Client: The target is the PTS galactitol transporter subunit IIB from Brachyspira, possibly just one domain: MQKIIISCGSGIATSTMAALAVKGILESLNKDITIIKCSVQEIQSHIDGAILIVSIAQVPFKTDIPVVSGVPFLTGVGKDKTIKEIENILQKL

The starting antibody Fv is: VH: EVQLVESGGGLVQPGGSLRLSCAASGFLDKYSLMTWVRQAPGKGLEWIGYINLRNDKTYYASWAKSRSTISRDTSKNTVYLQMGSLRAEDMAVYYCARRRLVGPPGFDAWGQGTTVTVSS VL: AIRMTQSPSSFSASTGDRVTITCQASESIDEELSWYQQKPGKAPKLLIYYAHLLESGVPSRFSGSGSGTDFTLTISSLQPEDFATYYCAQHKFQKTRERVFGGGTKVEIK

A model of the two together, with the target as the first chain:
Amino acid sequence: MQKIIISCGSGIATSTMAALAVKGILESLNKDITIIKCSVQEIQSHIDGAILIVSIAQVPFKTDIPVVSGVPFLTGVGKDKTIKEIENILQKL
Amino acid sequence: EVQLVESGGGLVQPGGSLRLSCAASGFLDKYSLMTWVRQAPGKGLEWIGYINLRNDKTYYASWAKSRSTISRDTSKNTVYLQMGSLRAEDMAVYYCARRRLVGPPGFDAWGQGTTVTVSS
Amino acid sequence: AIRMTQSPSSFSASTGDRVTITCQASESIDEELSWYQQKPGKAPKLLIYYAHLLESGVPSRFSGSGSGTDFTLTISSLQPEDFATYYCAQHKFQKTRERVFGGGTKVEIK
């Protein structure tokens, strides 16, 4: 089952805005892909089937799965660029 | 700030058709579903369908699917609702609404509505 | 198709009252629910999205809660401008043949 990981530092609460944005992009593309919210320390336990990681904190390992910063969804700065990057990744699948 | 203005309402005969317009002033983000919602006198809100501005895909309520078409003209920043085989129960105020997908979701912009009256 | 049941359909209240309105989905919609206020002759206005997040410019006396199938809109202290009809709407991705809106709850002055 394909999934998207939304991750943050030590808590999950700060990832809500990133999760909402990713859900909106998925709906815009008519894609129904599961979203998993977790801490960056938990990413590897969810990584099987992951097609994208959107993270507010630094991902502490190397991976072939595309990693996009979720910080623009919190700050509003660079939001449009981030949306386009995510959209491009999702459309190649 | 998007402003939405519906037009094309009026008196129609049973069995006739309507073609409503929803003109937008301001920017319509492609991460939007442009939606038609109607409200019969004294009744609740009834979702009709939408057009996805990213890819022009349309979705309809089951009751509307066979006699409705939602389309758009990007050069005029306008979305349309065509509905045929009109009946008395189609008498309503017809709203267009933007459902924003990215950012704060939901129907965050609504037009003032246009009234369709179906004569006896 | 998902059915949205809203209760009560109407009730009378006084200024200052705490008001609760409920919305129930026939199957889980996670947090994909929004609340709207509609005054006579006007279009609906978005109050709350994602079950509990307040739309910009909406007074803090409005709050939403719930997830899954059961959702609540609360007005902590009813003001004169809050006498209106309230609707919930679900936004779970669906293809056809469903109700998006609840049936509405009319809040009337006592």

Where does it sit?

Consultant: Mainly on a helical face. Binder residues are marked HC (heavy chain) or LC (light chain), numbered sequentially along each; unmarked residues are the target's. The HC loops cover A21, G24, I25, E27, S28, L29, I83, E87 and the loop residue N30, while the LC reaches T16, L20, K23 and N30. Every structure and binding outcome here is a prediction, not a measurement.

Client: What does HC K30I do in the opening round?

Consultant: It is computed to be neutral, so the start remains the running best. The lysine only grazes S28 and E87, and isoleucine makes no lasting contact.

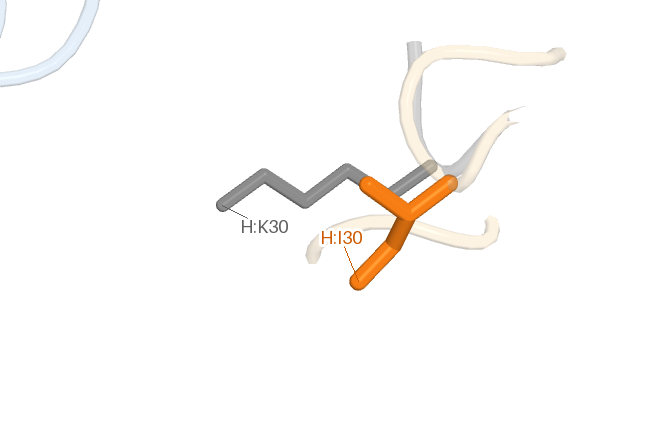
HC K30I, with the old binder overlaid on the new pose, old side chain gray and new orange; target residues, blue elsewhere, are too distant to appear. Only one of the repeated predictions is pictured each time, with dashes for its possible hydrogen bonds; only those that persist from model to model count as bonds in the text.

Client: HC R54K, HC L101I and LC L53M together?

Consultant: They underperform in silico and are dropped. Originally, HC R54 forms a salt bridge with E87, HC L101 lies against G24, E27 and S28, and LC L53 skims T16. The variant has no reliable pose, so contacts cannot identify the cause.

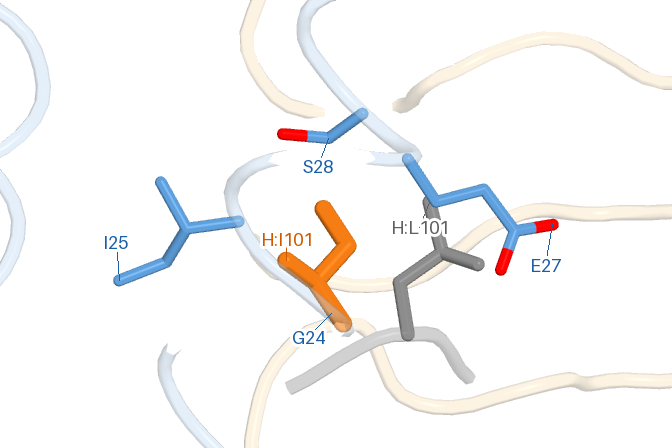
HC L101I with target G24, I25, E27 and S28.

Client: HC R54F, HC K57N and HC L101F?

Consultant: The set ties in silico and is not kept. In a shifted pose, HC F54 trades the salt bridge for packing against I83 and E87, HC N57 hydrogen-bonds to the S28 backbone, and HC F101 still covers G24 and S28. Gains may offset losses.

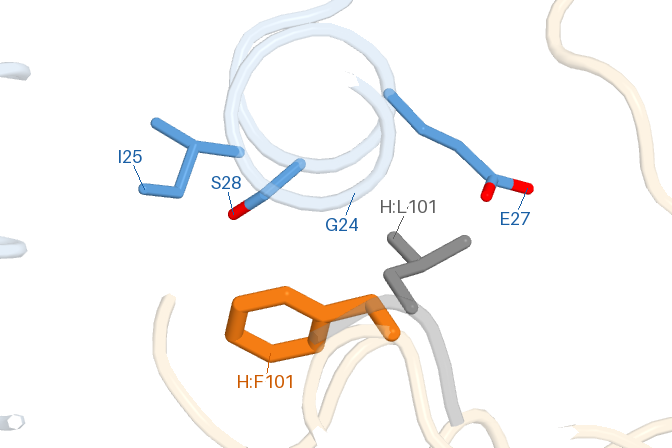
HC L101F with target G24, I25, E27 and S28.

Client: LC E32D?

Consultant: No change is computed, and glutamate stays. The shorter acid preserves the salt bridge with K23.

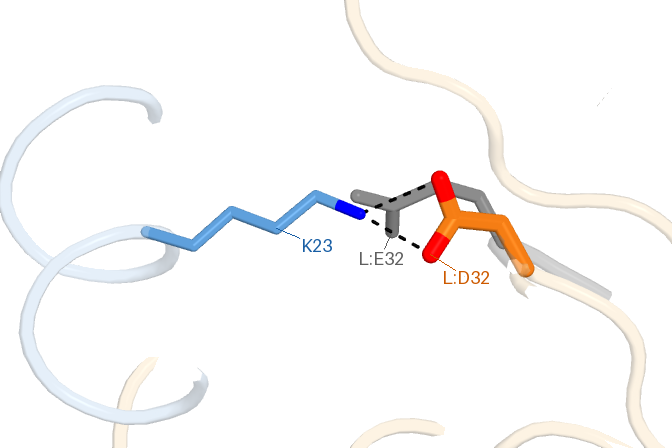
LC E32D with target K23.

Client: HC N52D, HC R54K and HC L101P?

Consultant: This round is computed to be strongly unfavorable. HC N52 normally hydrogen-bonds to N30 and the S28 backbone, and no dependable pose shows what replaces that. Aspartate lacks asparagine's side-chain donor and proline could distort CDR-H3, but neither is tested alone.

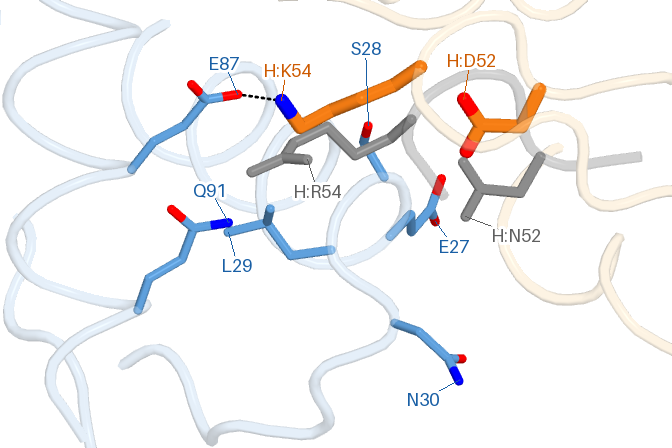
HC R54K and HC N52D with target E27, S28, L29, N30, E87 and Q91.

Client: HC K57Y, HC L101H and LC Y50W?

Consultant: The trio underperforms in silico. HC K57 starts with little contact, whereas LC Y50 rests on T16 and L20 and hydrogen-bonds to K23. Tryptophan's bulk or histidine's polarity might fit poorly, but the pose is too uncertain to tell.

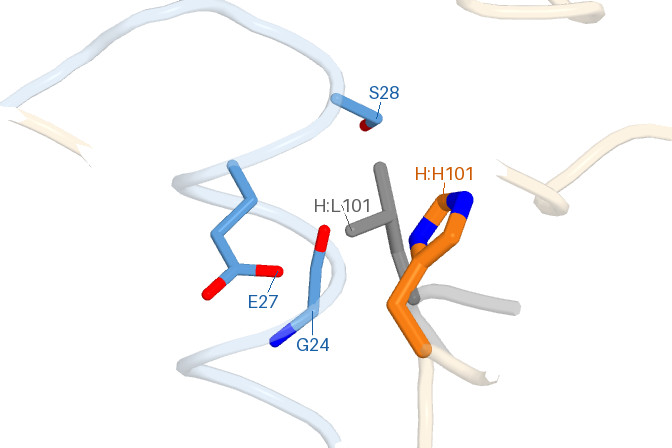
HC L101H with target G24, E27 and S28.

Client: HC Y31N, HC L101K and LC Y49R?

Consultant: They underperform badly in silico, leaving the start as the running best. No convincing pose emerges. HC Y31 had covered S28, I83 and E87, while LC Y49 hardly reached L20. Replacing so much nonpolar surface with polar and charged groups may be costly.

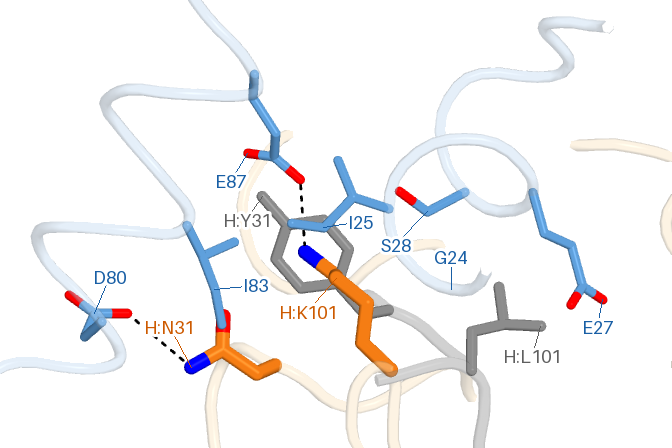
HC L101K and HC Y31N with target G24, I25, E27, S28, D80, I83 and E87.

Client: LC F93Y?

Consultant: This edit is computed to be favorable and gives a new running best. Phenylalanine touches only N30; tyrosine reaches target E27, N30, K31 and D32 and hydrogen-bonds to the N30 backbone. HC R54 also gains hydrogen bonds to S28. The added hydroxyl plausibly suits this polar edge.

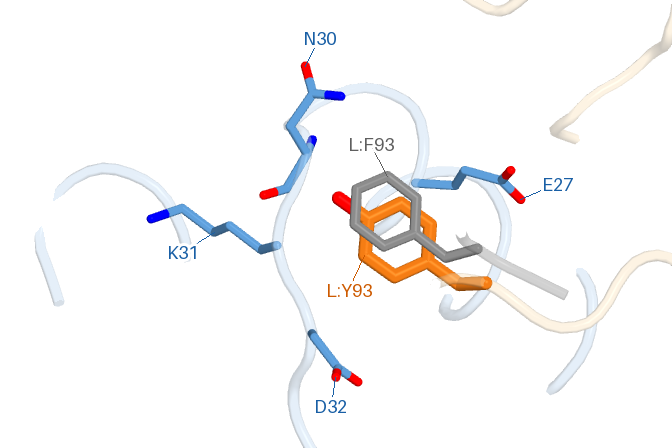
LC F93Y with target E27, N30, K31 and D32.

Client: HC Y31I on that design?

Consultant: It draws level in silico and is not adopted. Isoleucine keeps only the I83 contact, giving up S28 and the hydrogen bond to E87, which suggests that bond is dispensable.

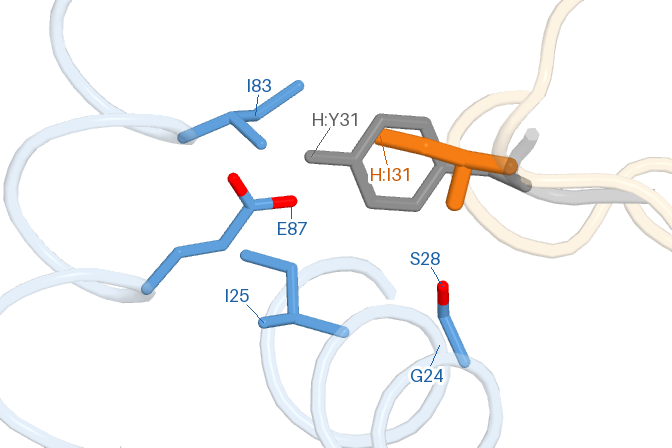
HC Y31I with target G24, I25, S28, I83 and E87.

Client: HC Y31F, HC R54Y and HC G103F?

Consultant: Together they outperform the running best in silico, and all are carried forward. HC F31 loses the E87 hydrogen bond but adds packing against I25. HC Y54 still lies along S28 and L29, replacing the salt bridge with hydrogen bonds to E87 and Q91. HC F103 reaches M17, where glycine had no steady contact, and LC R97 gains a salt bridge with E27. Broader nonpolar coverage may help, though no single edit can be credited.

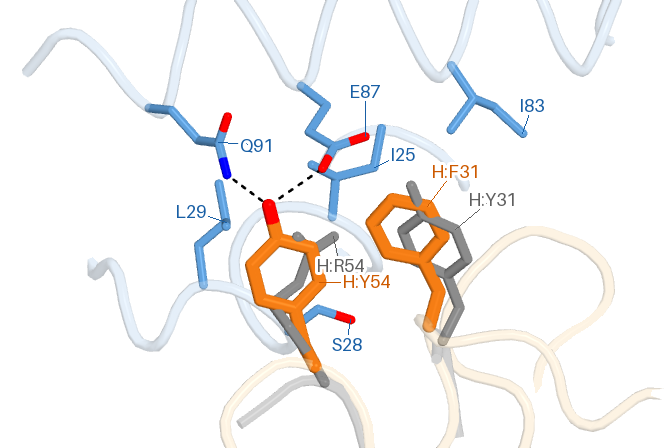
HC R54Y and HC Y31F with target I25, S28, L29, I83, E87 and Q91.

Client: LC E32D in this background?

Consultant: Again the computed effect is neutral, so it is left out. Glutamate now only brushes K23; aspartate restores that salt bridge, but the one between LC R97 and E27 disappears.

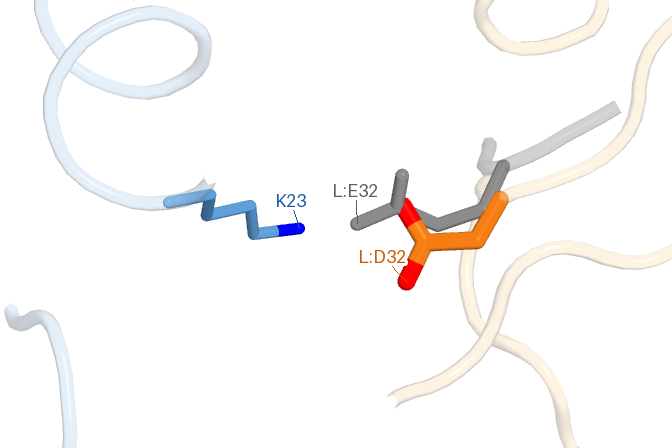
LC E32D with target K23.

Client: LC E32S?

Consultant: Serine is computed to be strongly unfavorable. It makes no stable contact, and both the HC N55 hydrogen bond to N30 and the LC R97 salt bridge vanish. Negative charge near K23 may matter more than glutamate's light touch suggests.

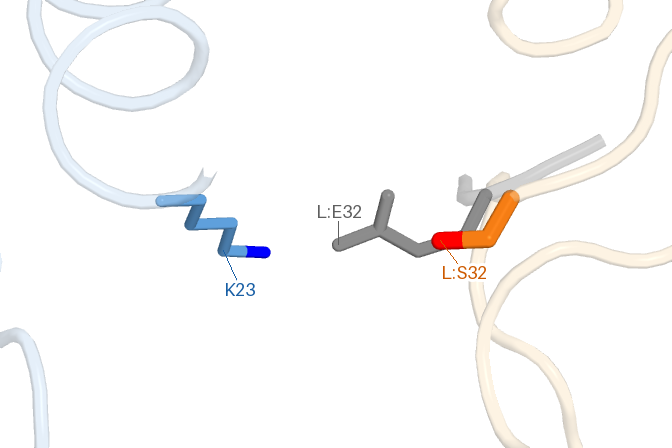
LC E32S with target K23.

Client: HC L33Y?

Consultant: It underperforms by a wide margin in silico. Leucine scarcely meets E27, and the variant has no trustworthy pose. The larger ring may crowd the interface or neighboring loops.

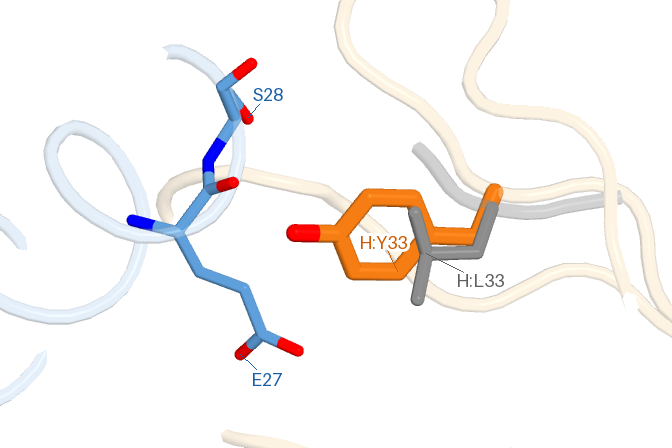
HC L33Y, overlaid on the earlier design's pose, with target E27 and S28.

Client: HC F31Y, HC V102L and LC D30E?

Consultant: The computed result is a tie, so the running best stands. HC Y31 regains its E87 hydrogen bond, and LC E30 reaches K23 for a salt bridge that aspartate lacked. However, HC Y31 and HC L102 both lose contact with I25, perhaps canceling those gains.

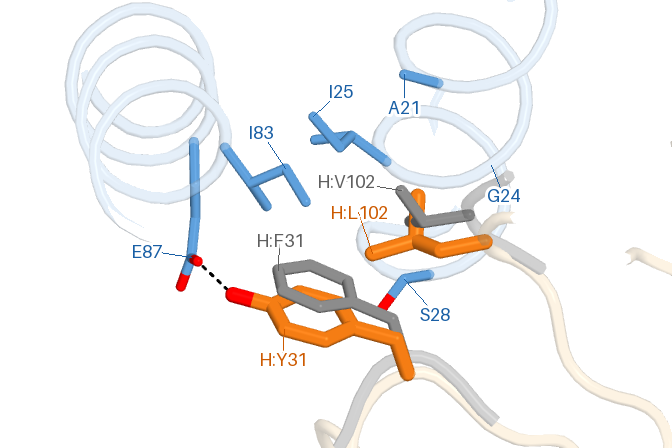
HC V102L and HC F31Y with target A21, G24, I25, S28, I83 and E87.

Client: HC R99S, LC Y50S and LC Y93F?

Consultant: The combination is computed to be highly unfavorable. HC S99 loses arginine's salt bridge with E27, and the LC R97 bridge goes too. LC S50 keeps L20 but loses T16, while LC F93 touches E27 as tyrosine did. Leaving E27 without its positive partners is a plausible cause, but the edits are not separated.

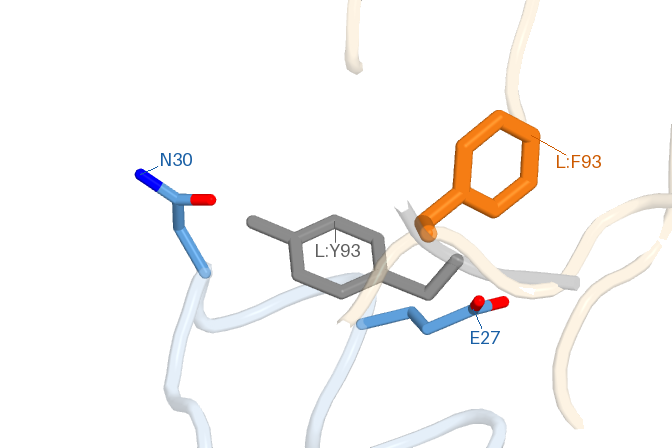
LC Y93F with target E27 and N30.

Client: LC E32G?

Consultant: Glycine underperforms in silico and is discarded. It loses the light contact with K23, and HC F31 slips off E87. This fits a preference for an acid here, though the contacts do not explain why serine fares worse.

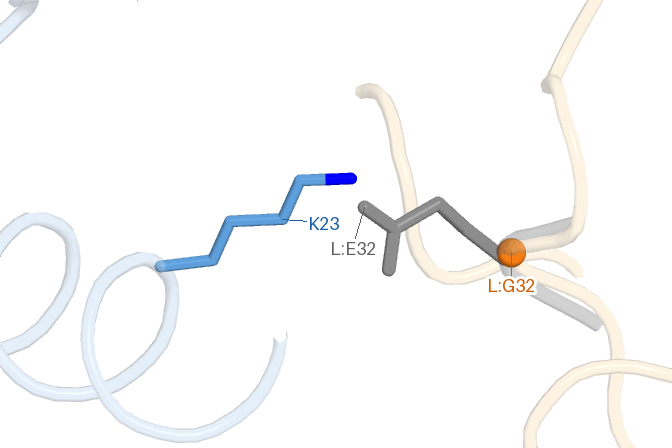
LC E32G with target K23.

Client: Which design is best overall?

Consultant: The one carrying LC F93Y, HC Y31F, HC R54Y and HC G103F. It far outperforms the start in silico, with moderate confidence in the modeled interface.

Its sequence is: VH: EVQLVESGGGLVQPGGSLRLSCAASGFLDKFSLMTWVRQAPGKGLEWIGYINLYNDKTYYASWAKSRSTISRDTSKNTVYLQMGSLRAEDMAVYYCARRRLVFPPGFDAWGQGTTVTVSS VL: AIRMTQSPSSFSASTGDRVTITCQASESIDEELSWYQQKPGKAPKLLIYYAHLLESGVPSRFSGSGSGTDFTLTISSLQPEDFATYYCAQHKYQKTRERVFGGGTKVEIK

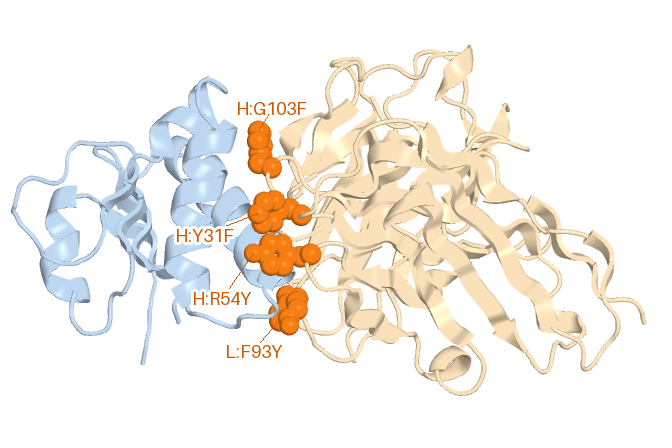
The final complex, target pale blue and binder pale orange, with side chains that differ from the start as orange spheres.

Client: What does this target want from a binder?

Consultant: The predictions favor nonpolar coverage of the helical face: HC L101 over G24 and S28, HC V102 against A21, I25 and I83, HC F31 beside I25 and I83, HC F103 on M17, and LC Y50 on T16 and L20.

Around that, they favor polar partners: tyrosine at LC 93 near E27, tyrosine at HC 54 for E87 and Q91, asparagines at HC 52 and HC 55 for S28 and N30, arginines at HC 99 and LC 97 for E27, and either acid at LC 32 near K23.

Single edits argue against serine or glycine at LC 32 and tyrosine at HC 33. Evidence from combined edits is less certain, but cautions against lysine at HC 54, polar residues or proline at HC 101, and serine at HC 99 or LC 50.